# Mutating a nanobody against a Marinilactibacillus PTS EIIA protein

The target was a PTS EIIA type-2 domain-containing protein from Marinilactibacillus: MERDGTKALRKYVEVSFSNFNTDKMKLIEEIAEVISIWLDNESDAQTIAKGIKEREALSTTGFGNGFAIPHGKIEGLESPILAVFKLEKEVEWDSLDDEAITQLFIILVPVDEAQDTHLALLSTLSYHLMDEEVQRKINEITENEEMNRFIEMIFKKGR

The starting binder was this nanobody (VHH): QVQLVESGGGLVQAGGSLRLSCAASGRISSNYVIGWFRQAPGKEREIVGAIRWSGAFAYYADSVRGRVTISRDYAQNTVYLQMNSLKPEDTAVYYCAALGLAVFLSGDGLDELGYWGQGTQVTVSS

The predicted pose of the binder on its target:
């Protein structure tokens, strides 16, 4: 009997997120609550927030034009996830271009995930998100399913 | 293929200022980040600030925000760290690094995947 368990990248999208917080650390807690619900408490919100905050404390993940790629190694997580939020309110993120963030592309990986796999996910995503045409398309997308298909296309292309 | 050389370190009184330089040899890709890091005795290396090579603005760690400024001279292929209102806790070896954007964002593998200078000592007397 074959077990159908893989470490495939799982994807979650909310293109119209009504965030309460505009402070980076409080926003991380807020999105961690949503992600924990999406994962059916595979990892709880406190654990998710801790992993993201620990990485963010080292240096900013905001790289420009309203985009950030927050990420972390998460205890209890079964396989990597990508969680995408388009925020209704701008959030302070200490970005490399000093702009506030409205687009979050969050990568969470199991604590034992290989460094090469983690870096490959970040490399693929950052490569495409630096493309201004891709940024413009993302800014125009207003439906979750459209965003889902666009992300699928991005990861199919790779680098 | 990119070599970095820091200079400008030294001994300074608390409240004083220093300007560090990071001269690069070779071409720096527009998708690279130039970061200033420091390591005090007995502590882990930490970021001070960073700037995208092609960008106009810099990121600063909370511990130094308001007291440091990063600037860049394209003609000399050099990045500067201006430090003001120095405190004894700013005493450290200061490093500059050139990091691909994905490496910078990951926060892992910086030593192996980045290009690092040899460091310059800054000592702030009380």
């Amino acid at each position: 009997m074959e077990r159908d368990g893989t470490k495939a990248l799982r994807k979650y999208v909310e293109v119209s997120f009504s965030n309460f917080n505009t402070d980076k650390m409080k926003l991380i807690e807020e999105i961690a609550e949503v992600i924990s619900i999406w994962l059916d408490n595979e990892s709880d919100a406190q654990t998710i927030a801790k992993g993201i905050k620990e990485r963010e404390a080292l240096s900013t993940t905001g790289f420009g034009n309203g985009f950030a790629i927050p990420h972390g190694k998460i205890e209890g997580l079964e396989s990597p996830i990508l969680a995408v939020f388009k925020l209704e309110k701008e959030v302070e993120w200490d970005s490399l271009d000093d702009e506030a963030i409205t687009q979050l592309f969050i990568i969470l990986v199991p604590v034992d995930e290989a460094q090469d796999t983690h870096l490959a996910l970040l490399s693929t995503l950052s490569y495409h998100l630096m493309d201004e045409e891709v940024q413009r398309k993302i800014n125009e997308i207003t439906e979750n399913e459209e965003m889902n298909r666009f992300i699928e296309m991005i990861f199919k292309k790779g680098r | 293929q990119v070599q970095l050389v820091e200079s400008g370190g030294g001994l300074v009184q608390a409240g004083g200022s220093l300007r560090l330089s990071c001269a690069a040899s070779g071409r720096i890709s527009s998708n690279y980040v130039i970061g200033w890091f420091r390591q005090a005795p007995g502590k882990e290396r930490e970021i001070v600030g960073a700037i995208r090579w092609s960008g106009a603005f810099a990121y600063y760690a909370d511990s130094v925000r308001g007291r440091v400024t990063i600037s860049r001279d394209y003609a000399q292929n050099t990045v500067y760290l201006q430090m003001n209102s120095l405190k004894p806790e700013d005493t450290a070896v200061y490093y500059c690094a050139a990091l691909g954007l994905a490496v910078f964002l990951s926060g892992d593998g910086l030593d192996e995947l980045g290009y690092w200078g040899q460091g310059t000592q800054v000592t702030v007397s009380s």

The site combined target helix residues (R55, L58 and a stretch from Q115 to M130), strand residue H71, and loops carrying S59–F63 and D94–D98. The binder's CDR3 lay against target R55, S59–F63 and M130, while CDR2 met both loops. Numbering is sequential along each chain, not by an antibody scheme.

All structures and binding effects here were computed, not measured. Each design was made from, and compared with, the best so far, called the working design.

## 1. F104->M/S106->T

F104->M/S106->T was expected to weaken the complex greatly. In CDR3, F104 had rested against target S59, T60 and L96, and both mutated positions had hydrogen-bonded to target R55 through their backbones. The variant could not be placed reliably. Losing the ring or adding a branched threonine may have disturbed the loop, but the two effects were not separated.

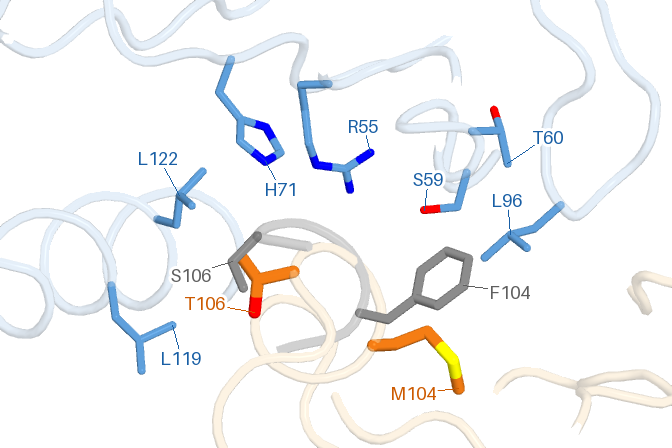
F104->M/S106->T near target R55, S59, T60 and L96, with old side chains gray, new ones orange and target residues blue. The close-ups each come from a single predicted structure, whose polar contacts are dashed; the discussion ignores those that don't recur across predictions.

## 2. F57->Y/Y59->R/L101->Y

The F57->Y/Y59->R/L101->Y variant seemed, in prediction, to bind far less strongly than the working design. In CDR2, F57 had touched target D97 and D98, and Y59 had covered target S59, T60 and D94. CDR3's L101 had met target F63 and M130. Arginine near an aspartate looks attractive, but no trustworthy complex emerged, and no single mutation could be blamed.

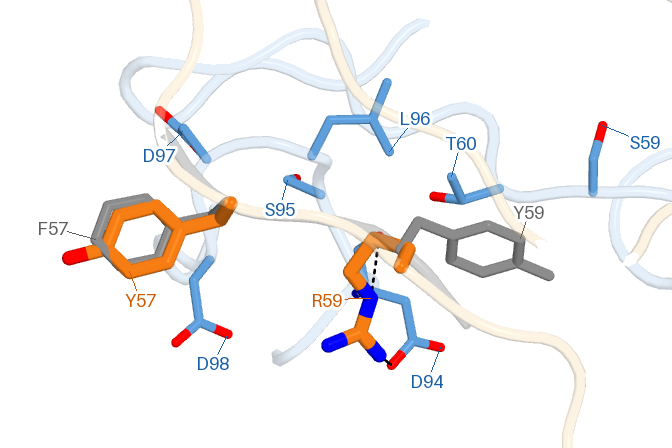
F57->Y and Y59->R beside target S59, T60 and D94–D98.

## 3. L105->Y

For predicted binding, L105->Y was harmful. This CDR3 position kept its backbone hydrogen bonds to target R55 and H71 and its contact with target T61 and F63. Tyrosine also reached target I69 and G62, hydrogen-bonding to the latter's backbone. These additions did not explain the decline, though the larger, more polar ring may have fitted with strain.

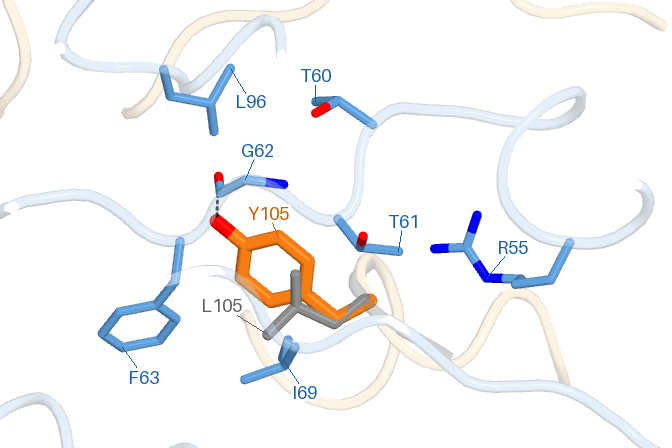
L105->Y among target R55, T61, G62, F63 and I69.

## 4. Y59->T/L101->R

With Y59->T/L101->R, computed binding moved sharply downward. Threonine removed the CDR2 ring from target S59, T60 and D94, while arginine put a charge where leucine had met the target's nonpolar F63 and M130. Either could explain why the binder found no dependable placement.

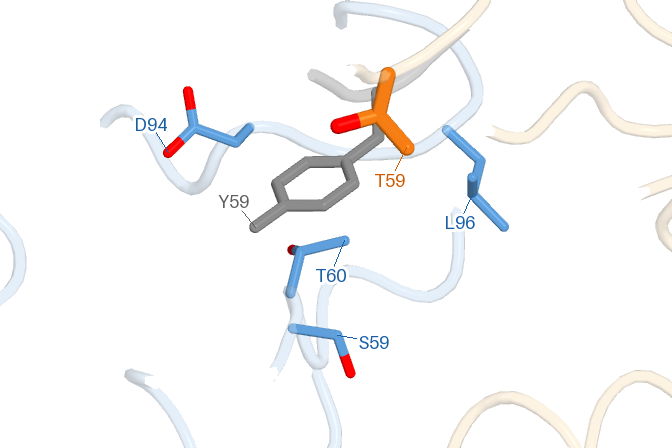
Y59->T beside target S59, T60, D94 and L96.

## 5. N31->H

For the N31->H variant, the modelled interface bound about the same. Both asparagine and histidine at this CDR1 position touched target M130, so the ring apparently added little. The starting sequence remained the working design.

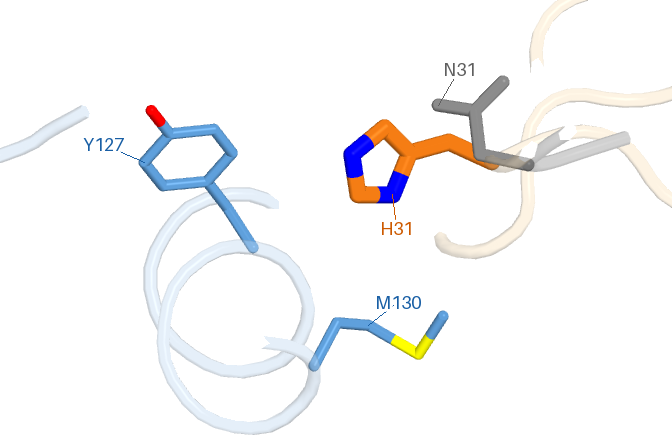
N31->H near target Y127 and M130.

## 6. L101->V

With L101->V in place, the binder was predicted to bind worse. Leucine had spanned target F63 and M130, whereas valine reached only F63. Both side chains are hydrophobic, which suggests that reach mattered at this CDR3 position.

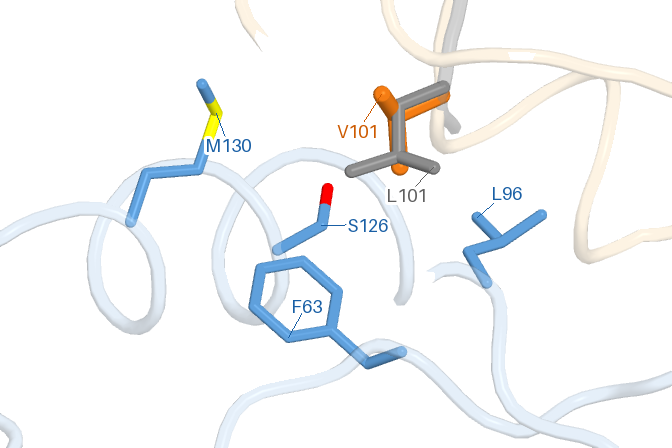
L101->V with target F63, L96, S126 and M130.

## 7. L99->M/G107->M

L99->M/G107->M was expected to strengthen the complex, and it became the working design. In CDR3, G107 had only grazed target R55, but methionine lay against target R55, L58 and S59. Its flexible, nonpolar chain suits a leucine and the aliphatic stem of an arginine. Binder position 99 had no persistent target contact before or after, so M107 was the likelier contributor, although it was never tested alone.

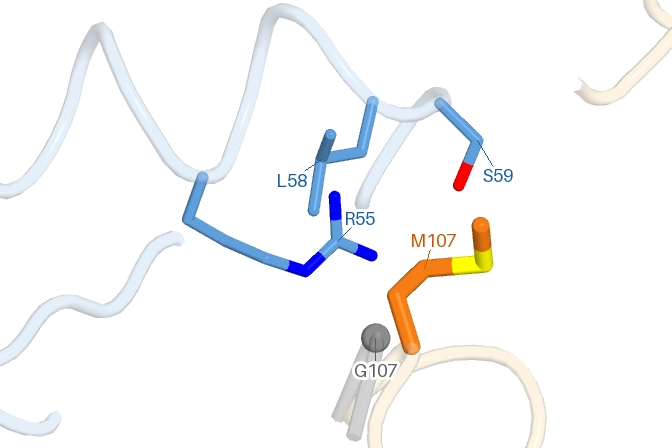
G107->M beside target R55, L58 and S59.

## 8. Y59->H/G109->P

The Y59->H/G109->P variant appeared in the model to bind less strongly than the working design. Histidine kept target T60 and D94 and gained a hydrogen bond to the D94 backbone, but both it and binder framework residue I47 lost target S59. Proline in CDR3 gave up glycine's faint contact with target Q115. The smaller ring, a stiffened loop or both may have been responsible.

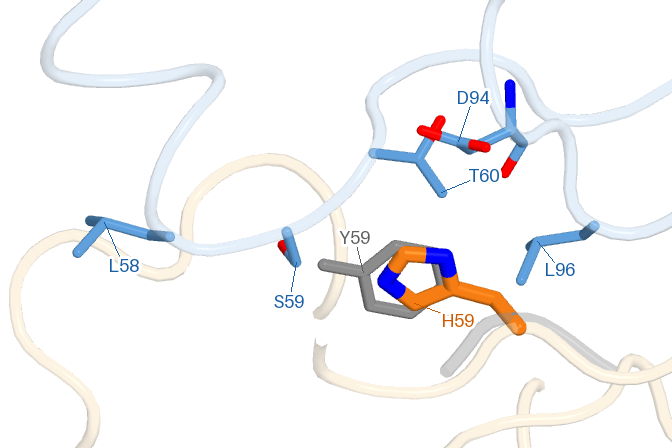
Y59->H near target S59, T60, D94 and L96.

## 9. V33->A/V103->A/S106->P

For computed binding, V33->A/V103->A/S106->P was very harmful. The original residues had made only glancing contacts in the working design: CDR1's V33 with target L96, CDR3's V103 with target L119, and its S106 with target R55, H71, L119 and L122. No convincing complex formed. Such light contacts hardly explained the loss, but proline restricts the backbone and smaller side chains can leave loops unsupported.

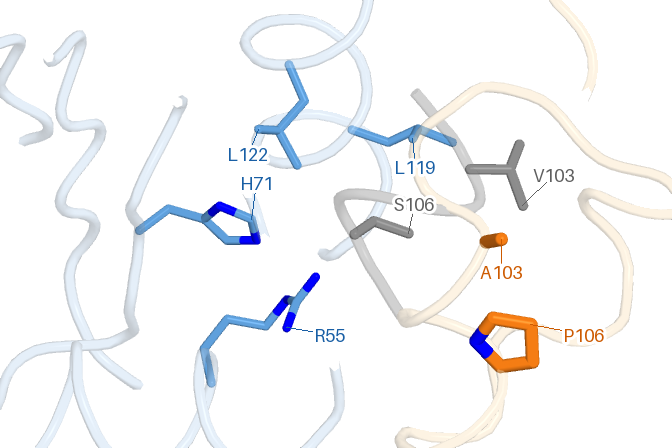
V103->A and S106->P, overlaid on the earlier design's pose, near target R55, H71, L119 and L122.

## 10. F57->G/L105->D/L113->F

F57->G/L105->D/L113->F sent predicted binding steeply downward, leaving the binder's position uncertain. Binder F57 had contacted target D97 and D98, L105 had rested on target T61, and CDR3's L113 had skimmed target L119. Burying aspartate in a leucine's place is usually costly, but this design could not isolate that effect.

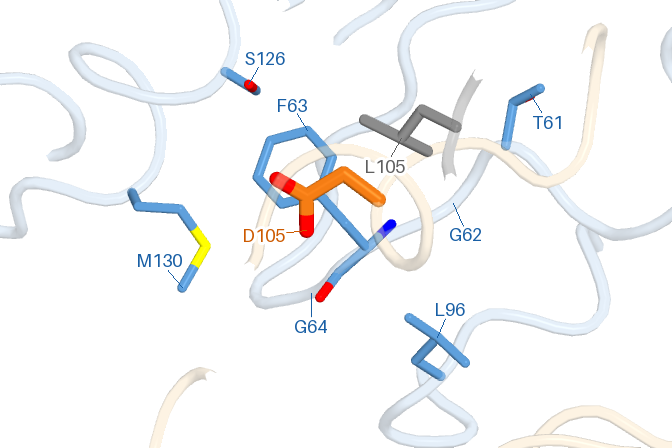
L105->D, overlaid on the earlier design's pose, near target T61–G64, L96 and M130.

## 11. R52->K/Y59->K

For the R52->K/Y59->K variant, the modelled interface bound far worse, with no reliable arrangement. In the working design, CDR2's R52 had lain against target L96 and M130. Lysine preserved the charge but not arginine's flat guanidinium group. At binder position 59, it offered a possible partner for target D94 but removed the ring covering target S59 and T60. Shape may have counted for more than charge.

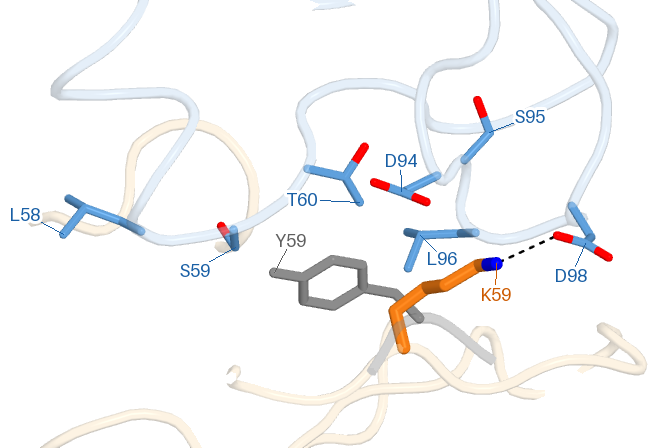
Y59->K beside target S59, T60, D94 and L96.

## 12. L101->F

With L101->F in place, the binder was computed to bind worse. Phenylalanine kept target F63 and M130 and added L96. Elsewhere, binder N31 regained contact with target M130, binder F104 its backbone hydrogen bond to target R55, and binder D108 its salt bridge to target K73. These gains did not account for the result. Together with design 6, it suggested that leucine's particular size and shape suited this spot.

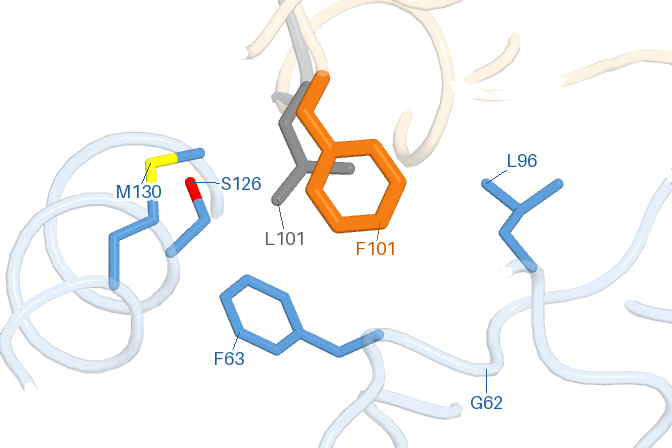
L101->F among target F63, L96, S126 and M130.

## 13. N31->T/A56->V/G114->A

N31->T/A56->V/G114->A was expected to strengthen the complex, and all three mutations were carried forward. These positions, in CDR1, CDR2 and CDR3 respectively, had no lasting target contact in either the working design or the variant. Binder F104 recovered contact with target T60. An indirect effect on loop shape was possible, but the contacts did not reveal which mutation helped.

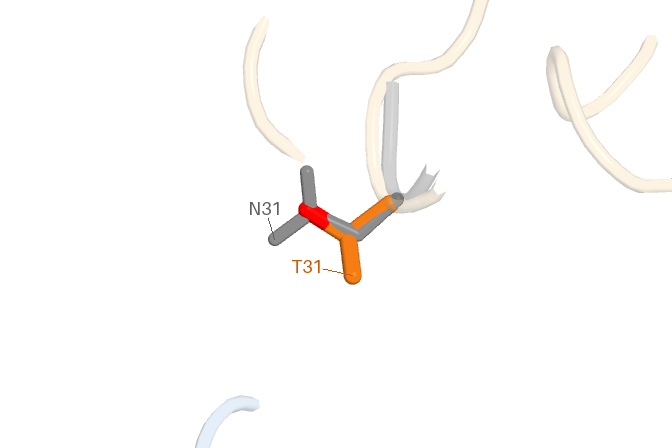
N31->T, with no target residue close enough to be drawn.

## 14. F57->G

The F57->G variant seemed, in prediction, to bind more strongly than the working design, and replaced it. The ring had leaned on target D97 and D98, whereas glycine only brushed target L96–D98. However, neighboring binder A58 gained a backbone-to-backbone hydrogen bond with target L96. Removing a bulky hydrophobe from an acidic loop may have let the main chains meet. This also pointed to L105->D or L113->F as the trouble in design 10.

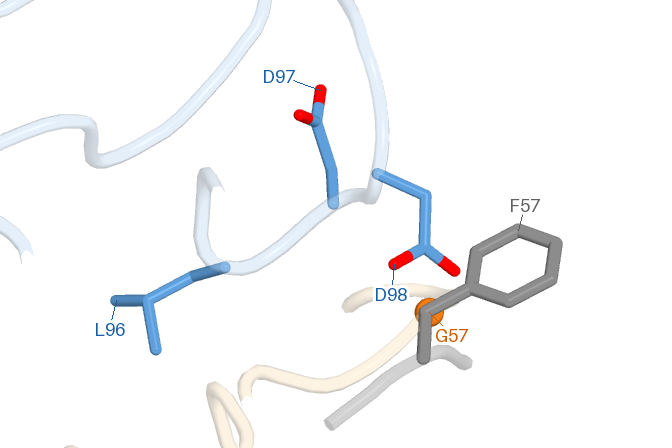
F57->G beside target L96, D97 and D98.

## 15. R52->Q/F104->V

For predicted binding, R52->Q/F104->V was severely harmful, and no credible placement was found. Glutamine shortened and neutralized the CDR2 side chain that had reached target L96 and M130. Valine removed the CDR3 ring from target S59, T60 and L96. Lost coverage around target L96 was a plausible cause, through either mutation.

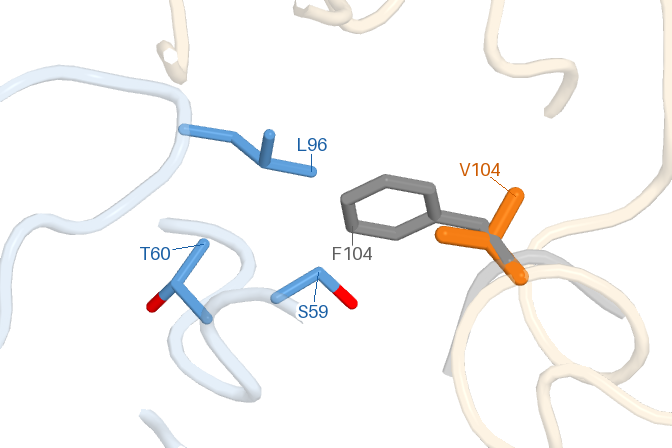
F104->V near target S59, T60 and L96.

## 16. Y59->D

With Y59->D, computed binding fell sharply. Aspartate still touched target T60 and hydrogen-bonded to its backbone, but placed a negative charge near target D94. The binder lost framework R65's salt bridge to target D94, A58's hydrogen bond to target L96 and I47's contact with target S59, although its T31 gained target M130. Repulsion probably compounded the loss of the ring.

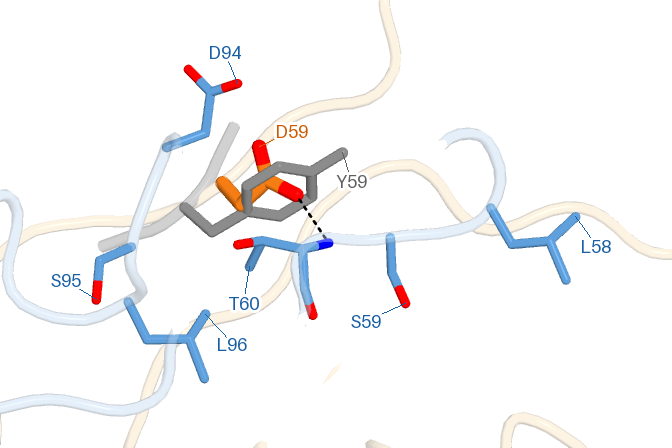
Y59->D beside target S59, T60, D94 and L96.

## 17. L105->R

For the L105->R variant, the modelled interface bound far worse. Leucine had sat against target T61 while its backbone hydrogen-bonded to target R55 and H71. With arginine, the complex could not be modelled with confidence. As with tyrosine and perhaps aspartate, the position seemed poorly suited to anything more polar than leucine.

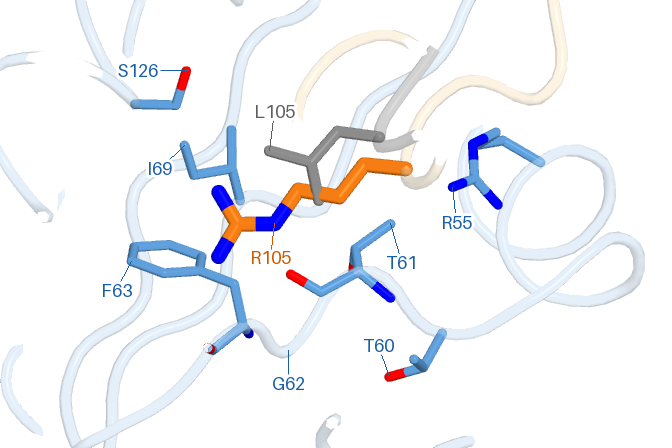
L105->R, overlaid on the earlier design's pose, near target R55, T61, F63 and I69.

## The resulting design and what the target wants

The best overall was design 14, carrying N31->T/A56->V/F57->G/L99->M/G107->M/G114->A. It was predicted to bind far better than the start, with a confidently modelled interface.

Its sequence was: QVQLVESGGGLVQAGGSLRLSCAASGRISSTYVIGWFRQAPGKEREIVGAIRWSGVGAYYADSVRGRVTISRDYAQNTVYLQMNSLKPEDTAVYYCAAMGLAVFLSMDGLDELAYWGQGTQVTVSS

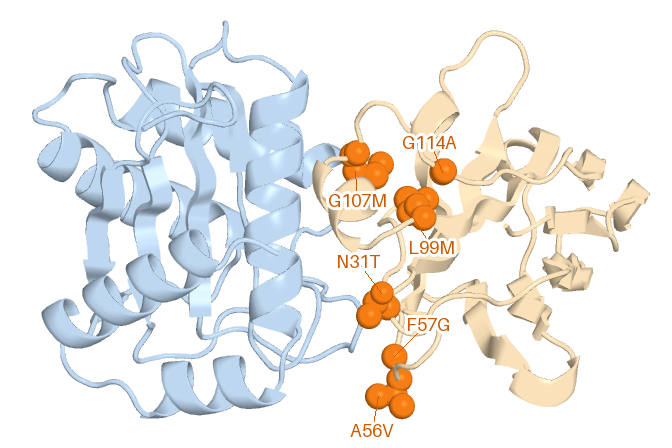
The final complex, with the target pale blue, the binder pale orange and side chains that differ from the start as orange spheres.

The predictions favor a hydrophobic CDR3 with well-fitted side chains. That means leucine at binder position 101 against target F63, S126 and M130, and leucine at 105 against target T61, its backbone bonded to target R55 and H71. Binder F104 over target S59, T60 and L96, and binder M107 along target R55, L58 and S59, also appear favored, though both positions changed only alongside others.

In CDR2, the predictions favor tyrosine at 59 and glycine at 57, which seems to let binder A58 pair with the backbone of target L96. Binder R52 looks worth keeping, on the evidence of combined mutations. Framework residues I47 and R65 contacted target S59 and D94 respectively, but were never varied.

They disfavor a negative charge beside target D94, polar or charged replacements for binder L105, and either shrinking or enlarging binder L101. Extra contacts alone were a poor guide: rings at binder positions 101 and 105 touched more of the target yet lowered predicted binding, while removing the ring at 57 raised it.